Mutating a minibinder against a Deefgea YceI family protein

A loop methionine, met by two of the binder's helices at once, was the most distinctive residue of this site on a YceI family protein from Deefgea. All structures and binding changes described here were computer predictions, with nothing measured at the bench.

Target sequence: MMFRSLIAASLLLIGSHAIAAQSLNTAKSQLNFTFKQMNTPVDGNFKNFTAKINFNPAKPETAKAEIIVDLASIDVGGPDGNGEAKKKAWFDIASNPKATFTATSVKALGGGQFETKGKLMIKGVSHDVAGKMTAKTVGNDLLLEGSIPVLRLQYKIGDGVWADTGTVADEVIVKYKLLLTGKAD

Starting minibinder, 70 residues: SEGYELFRLNIRMMNTMEEWLEGEVDEEALVKEFASWYREVGDLAPEVLRRVLGEEKQKRLYERMKKYLE

In silico complex, binder last:
């Protein structure tokens, strides 16, 4: 009698708490990037982004992720650069305020490493991207860290007079840290 | 950072170039901006001009800039 009551109470409590999905801890997460201006690095970041991520490192094939970036939150080091990045030749935020990443596959590489693939949409254009990621437990949280090389000219970011890759390199390295709270489904 | 300062300088130069292409500034204003940019960017300036304009236009632009580079 008492043993049955404990099991029923435990299942109810687990059921109530288990409906909470993983959440992004925005304050402890970062979306950074580096590009090269005349072969000299420029570091930047996006201060505002949201994520819907369901990732179980033991079942990486079940991973789901959608990340939405507020492009107006860009910081490349100062007001002149931040203003330029928002213009038509760059992100054109008046017409294209968001960038969206949707994961398409995650594969374990062993040793807590993963290959991530997805579709990145910027300026209304979608292309496949891939990179490497690590996942580790930090207390009760899951820390995802990784990088994705992106070819900016595929999205017409810095076109026209800026399209010369000797002035601004085509490759941009996105580096992220995503702290997830809660449990994967 | 050094990369950000190069970006800032190139933004100023590219904006003047686009204004010139749109007919909003004359060629003399463009030449003055290129001369200022050339002094500030330094050793990298000849390569950037060659890539953006080609050698013929780089030579012509340099000859026009000389009076502002003194």
């Amino acid at each position: 009698m008492m043993f049955r009551s404990l099991i029923a109470a435990s299942l109810l409590l687990i059921g109530s708490h288990a409906i909470a999905a993983q959440s992004l801890n925005t304050a402890k997460s970062q979306l950074n990037f580096t590009f090269k201006q005349m072969n000299t690095p420029v570091d930047g970041n996006f201060k505002n982004f949201t994520a819907k991520i369901n990732f179980n490192p033991a079942k990486p094939e079940t991973a789901k992720a959608e990340i939405i970036v507020d492009l107006a939150s860009i910081d490349v080091g100062g007001p002149d650069g931040n203003g330029e990045a928002k213009k038509k030749a760059w992100f054109d935020i008046a017409s294209n305020p968001k960038a969206t990443f949707t994961a398409t596959s995650v594969k374990a590489l062993g040793g807590g490493q993963f290959e991530t693939k997805g579709k990145l949409m910027i300026k209304g254009v979608s292309h496949d991207v891939a990179g490497k990621m690590t996942a580790k437990t930090v207390g009760n949280d899951l820390l995802l860290e990784g990088s994705i090389p992106v070819l900016r000219l595929q999205y017409k970011i810095g076109d026209g007079v800026w399209a010369d890759t000797g002035t601004v390199a085509d490759e941009v390295i996105v580096k992220y840290k995503l702290l997830l709270t809660g449990k994967a489904d | 950072s050094e990369g950000y300062e190069l970006f800032r300088l190139n933004i100023r130069m590219m904006n003047t170039m686009e204004e010139w292409l749109e007919g909003e500034v004359d060629e003399e204003a463009l030449v003055k901006e290129f001369a200022s940019w050339y002094r500030e960017v330094g050793d990298l300036a000849p390569e950037v001009l060659r890539r953006v304009l080609g050698e013929e236009k780089q030579k012509r632009l340099y000859e026009r800039m000389k009076k502002y580079l003194e």

That methionine was the target's M38. The binder's helix 1 lay across the target's strand residues F35, Q37 and T40, its V76–G78 loop, and its helical stretches around D80 and W162. Helix 3 of the binder met M38 and the target loop carrying D164. Each round mutated the running best and was compared with it.

Round 1. G3W and L44M replaced a binder glycine that grazed the target's Q37, T40, P41 and V42, and a leucine resting on its M38. The pair came out far behind in the prediction and was dropped. The binder could not be placed reliably, leaving no contacts to interpret, though tryptophan may have been too large to fit against the strands.

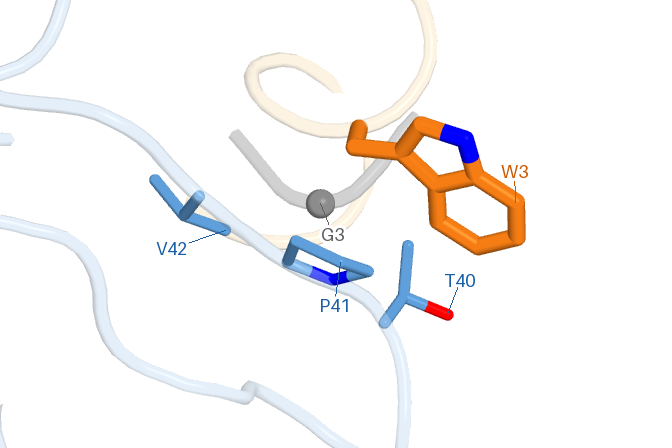
G3W beside target T40, P41 and V42, with the old residue in gray, the new one in orange and the target's residues in blue. Throughout, dashed lines are the polar contacts of just the one model drawn; the text goes by what most predictions agree on, which may be fewer bonds.

Round 2. Y4F came with R51M. The tyrosine had lain along the target's V76–G78 loop, hydrogen bonding to the backbone of G78 and G81, while the arginine formed a salt bridge with target D164. Predicted affinity fell, and neither was kept. Both replacements only brushed the target. Losing the hydroxyl, the charge or both probably cost the binder polar anchoring.

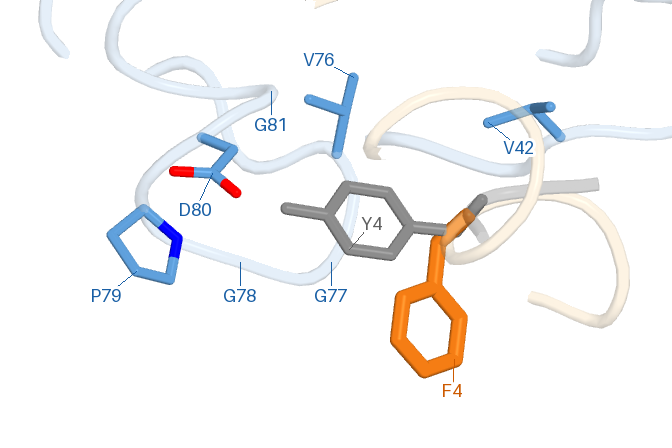
Y4F with the target's V42 and the stretch from V76 to G81.

Round 3. V52I enlarged a helix 3 valine that just reached the target's T167. It scored above the starting design and became the running best. The isoleucine had no stable target contact in this model, so the contacts did not explain the gain.

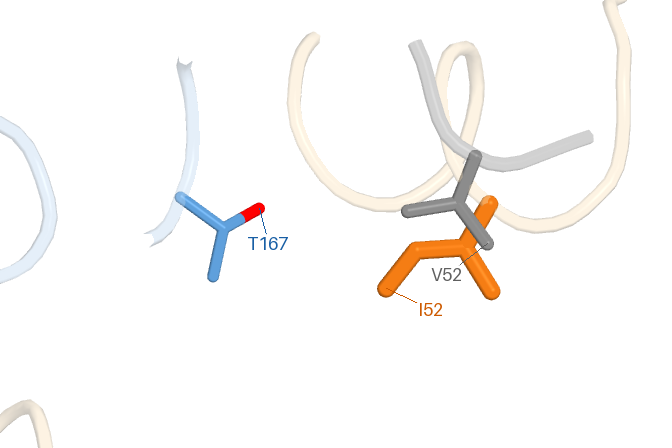
V52I near target T167.

Round 4. E2Y and G3E altered the start of helix 1, where the glutamate leaned on target T40 and the glycine skimmed the strands. The combination was predicted to be very harmful and was discarded. The tyrosine found no lasting partner, the new glutamate met T40, and binder Y4 and F7 lost packing against target G81. A long side chain at position 3 may have displaced the helix.

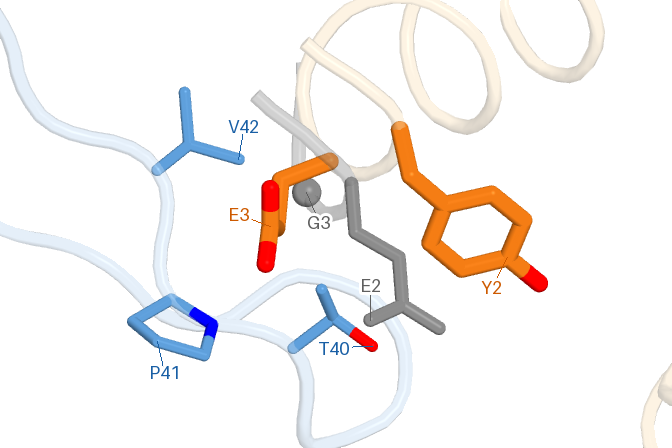
G3E and E2Y with target T40, P41 and V42.

Round 5. F7M and N10L changed the middle of helix 1. The phenylalanine had touched the target's F35, Q37, V76, G81, W90 and W162, and the asparagine its W162. This design came out ahead in the prediction, and both mutations were carried forward. M7 settled on target V42 and V76, and L10 on target Q37 and M38. Binder G3 gained a backbone hydrogen bond to Q37 and binder R8 a salt bridge to target D80, although Y4 lost its original hydrogen bonds. A flexible methionine and a nonpolar leucine may have seated the helix better, but neither was tested alone.

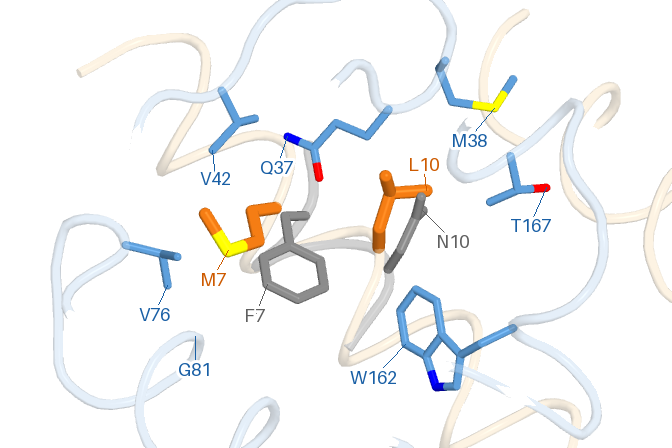
F7M and N10L among target Q37, M38, V42, V76 and W162.

Round 6. M14A shortened a helix 1 methionine lying against the target's V161, W162 and T167. Predicted affinity fell sharply, so the methionine stayed. Alanine reached only W162, suggesting that this largely nonpolar patch needed a bigger side chain to cover it.

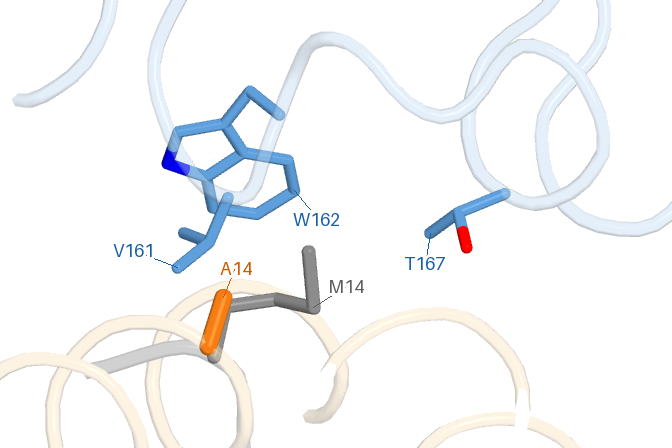
M14A facing target V161, W162 and T167.

Round 7. G3I and N15Y replaced the glycine whose backbone bonded to target Q37 and a helix 1 asparagine at the edge of target E84. The result scored far below the running best and was set aside. Isoleucine kept the bond and pressed on target T40 and V42, while tyrosine hydrogen bonded to E84, but binder R8 lost its salt bridge. The added bulk may have made local contacts at the expense of the overall fit.

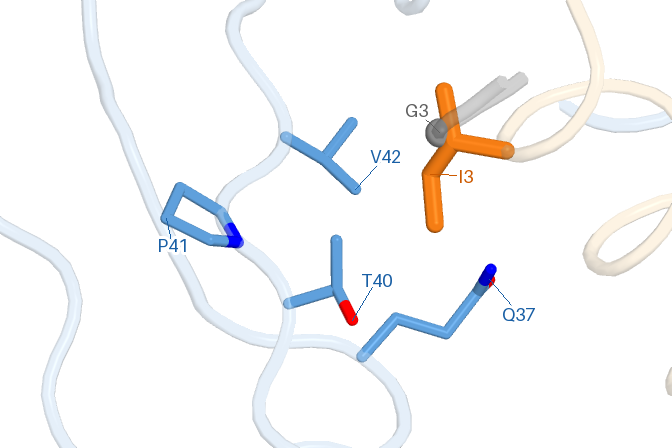
G3I with target Q37, T40, P41 and V42.

Round 8. E47W put tryptophan in place of a helix 3 glutamate that lay against the target's M38. It was predicted to be harmful and was not retained. The ring only grazed target M38 and G166, and binder V48 lost its hold on M38. The large, rigid indole probably fitted poorly among the side chains around that methionine.

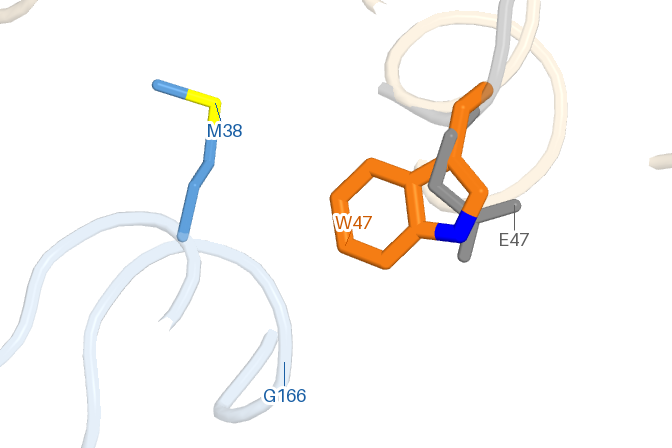
E47W near target M38 and G166.

Round 9. L44I exchanged another helix 3 neighbour of target M38 for its isomer. The mutation was predicted to be harmless but brought no clear gain, and the running best stood. Isoleucine still touched M38, so a nonpolar side chain of the same size apparently served about equally well.

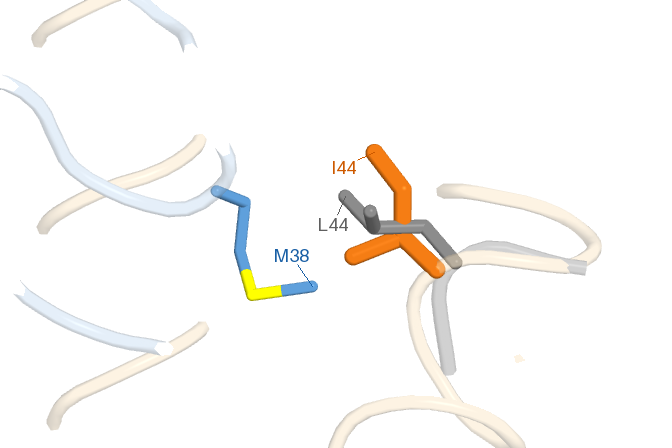
L44I beside target M38.

Round 10. Y4I was paired with E47H. By now the tyrosine rested on the target's G77 and G78 and hydrogen bonded to its D80 backbone, while the glutamate touched its M38. The pair came out behind in the prediction and was dropped. Isoleucine kept only G77, and histidine scarcely reached M38. Either loss could have been responsible, as isoleucine lacked the flat ring and hydroxyl, and histidine made less contact than glutamate had.

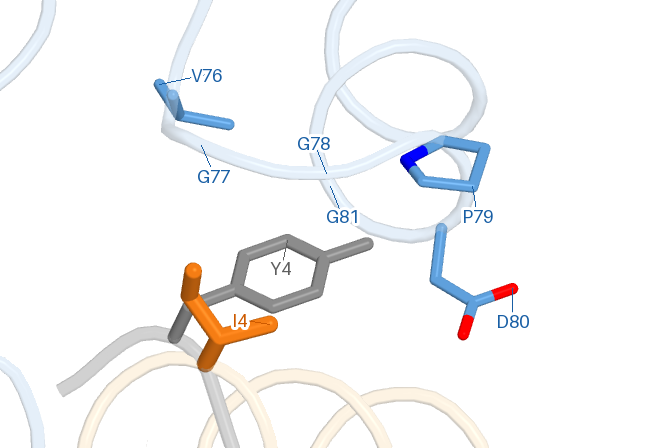
Y4I along the target's V76 to G81.

Round 11. Y4R and M7N replaced the same tyrosine and the methionine seated on target V42 and V76. Predicted affinity fell, leaving the running best unchanged. Arginine hydrogen bonded to the target's G77 backbone and asparagine to its Q37, while binder G3 lost its own bond to Q37. The new polar bonds probably did not repay the lost packing on the glycines and valines.

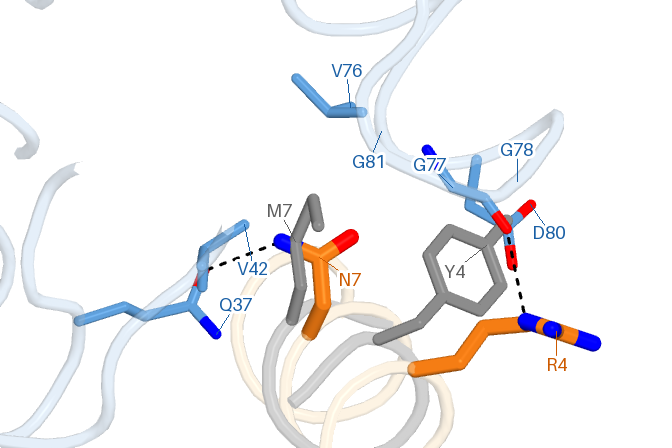
M7N and Y4R with target Q37, V42, V76, G77 and G78.

Round 12. E5R and M14L changed a helix 1 glutamate with no regular target partner and the methionine covering target V161, W162 and T167. Together they scored far below the running best and were rejected. Arginine also lacked a partner, and leucine held V161 and W162 but not T167. The binder's G3 bond to target Q37 and R8 bridge to target D80 both disappeared. The charge reversal may have shifted helix 1 indirectly, but this round could not separate the two mutations.

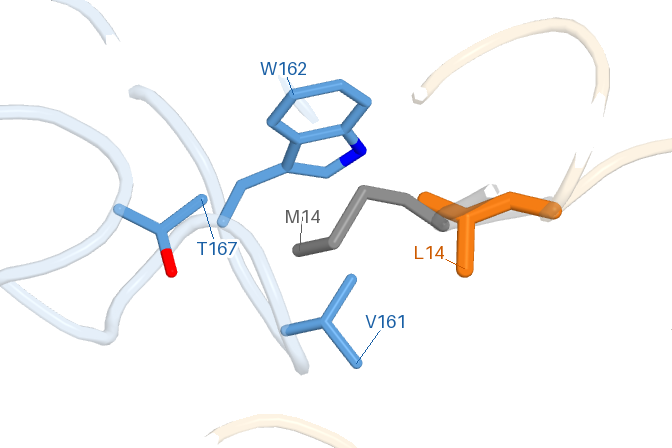
M14L against target V161, W162 and T167.

Round 13. R8L and R51E replaced two binder arginines, salt bridged to the target's D80 and D164 respectively. The prediction put this design far behind, and both arginines stayed. Leucine still touched D80 without pairing with its charge, and glutamate only skimmed target T165 and T167. Losing both bridges was the likely cause, perhaps worsened by placing an acid near D164.

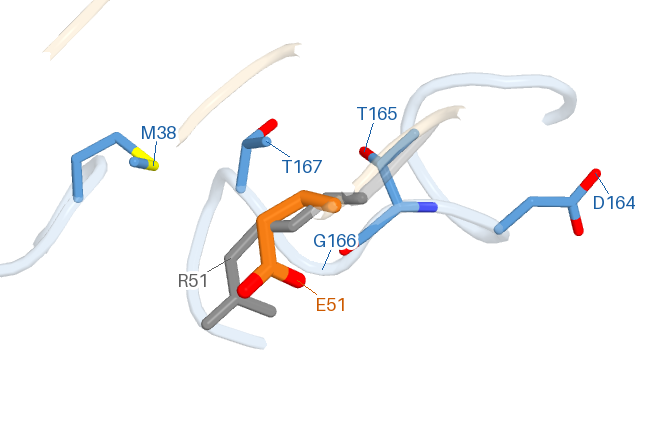
R51E with target M38 and the D164–T167 loop.

Round 14. L44I returned alongside R51V, at positions that had touched target M38 and target D164 and G166, respectively. Predicted affinity fell steeply, and the pair was discarded. Valine met M38 instead of D164, while isoleucine no longer held M38. Since L44I alone had been neutral, loss of the arginine's reach and charge was the likelier cause.

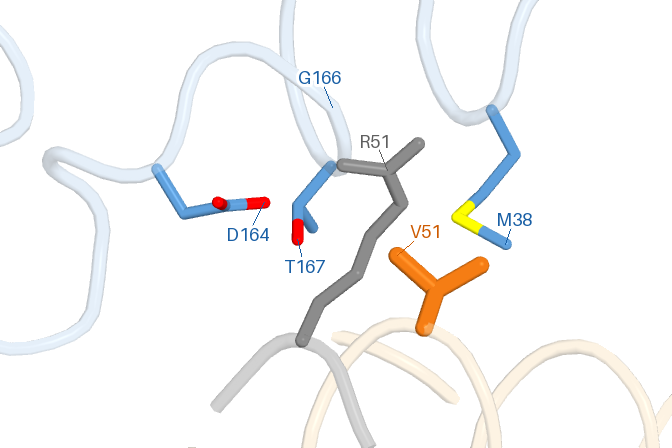
R51V among target M38, D164, G166 and T167.

Round 15. W20Y and L44K changed a helix 1 tryptophan without stable target contact and the leucine on target M38. They were predicted to be very harmful and were not kept. Neither new residue engaged the target, and binder R8 lost its salt bridge. Lysine probably suited the nonpolar methionine poorly, though replacing the tryptophan could also have disturbed the binder's own fold.

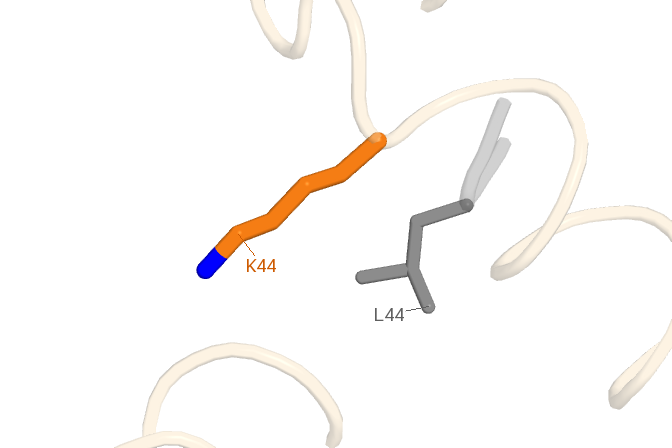
L44K, with the previous binder superimposed on the new pose.

Round 16. L44A and R51M again replaced the leucine on target M38 and the arginine paired with target D164. The design scored far below the running best and went no further. Alanine lost M38, as did binder L10, E47 and V48, while binder M51 and I52 picked it up. Helix 3 seemed to have slipped once both its nonpolar contact and its charge pair were removed.

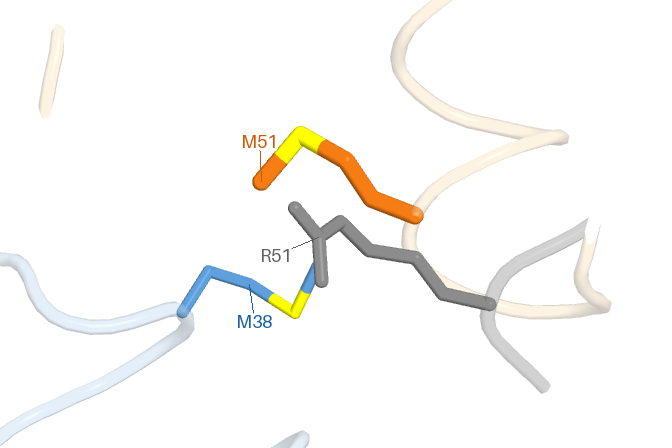
R51M near target M38, with the previous binder superimposed on the new pose.

Round 17. I52M replaced the helix 3 isoleucine, which in the running best rested on target V161 and D164. Predicted affinity fell a long way, and isoleucine was retained. Methionine kept only V161, and the distant bridge from binder R8 to target D80 was lost. With valine also having scored below isoleucine, both size and branching may have mattered here.

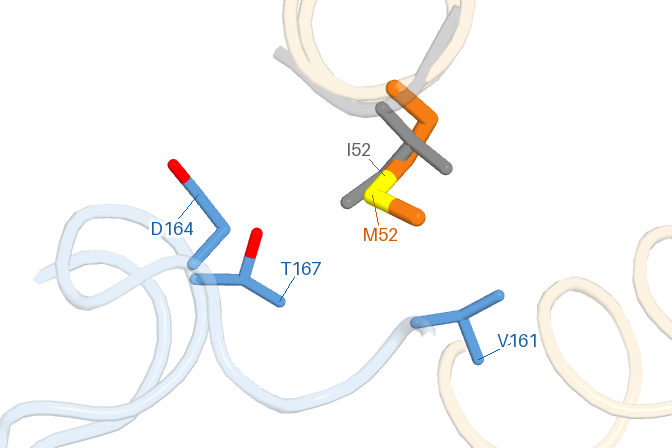
I52M with target V161, D164 and T167.

Round 18. G3A was combined with M14L, changing the glycine bonded to target Q37 and the methionine on target V161, W162 and T167. The pair came out ahead in the prediction and was kept. Both new residues preserved those contacts, and binder N15 gained a hydrogen bond to target E84. Alanine may have steadied the helix while remaining small enough to fit, though neither mutation could be credited alone. The result suggested that the fall in round 12 came from E5R or its pairing with leucine.

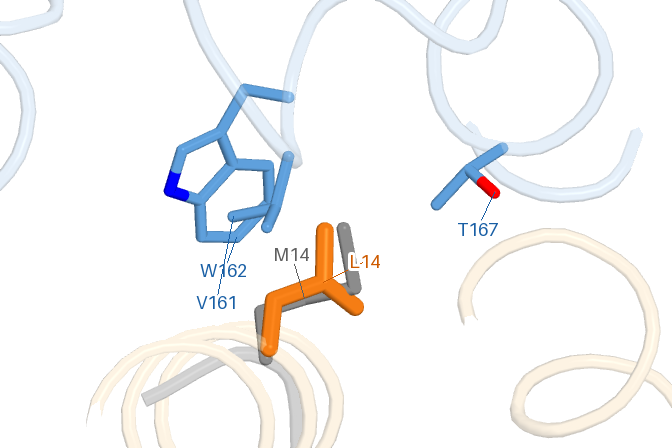
M14L beside target V161, W162 and T167.

The round 18 design was the overall best. It carried G3A, F7M, N10L, M14L and V52I, had a confidently modelled interface, and came out far ahead of the start in the prediction.

Final sequence: SEAYELMRLLIRMLNTMEEWLEGEVDEEALVKEFASWYREVGDLAPEVLRRILGEEKQKRLYERMKKYLE

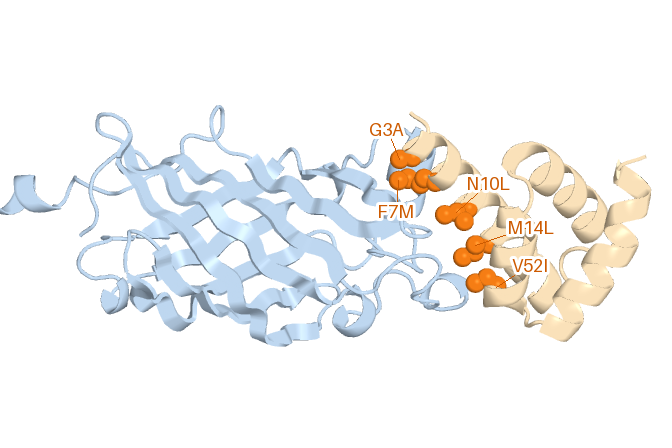
The final complex, with the target in pale blue, the binder in pale orange and the side chains that differ from the start as orange spheres.

Against this target, the predictions favored a nonpolar binder face flanked by polar anchors. On helix 1, that meant M7 on the target's V42 and V76 together with L10 on its Q37, M38 and W162, and leucine or methionine at position 14 over its V161, W162 and T167. On helix 3, it meant leucine or isoleucine at position 44 against target M38, with E47 and V48 alongside, and isoleucine at position 52. The favored anchors were binder Y4 on the target's glycine loop, and binder R8 and R51 opposite target D80 and D164, although these were only ever changed in double mutants. Position 3 did best as glycine or alanine, with its backbone bonded to target Q37.

The predictions disfavored alanine at binder position 14, tryptophan at 47 and methionine at 52. They also went against every design that put a large residue at position 3, replaced Y4, or gave up R51 and its salt bridge, even when new contacts appeared elsewhere.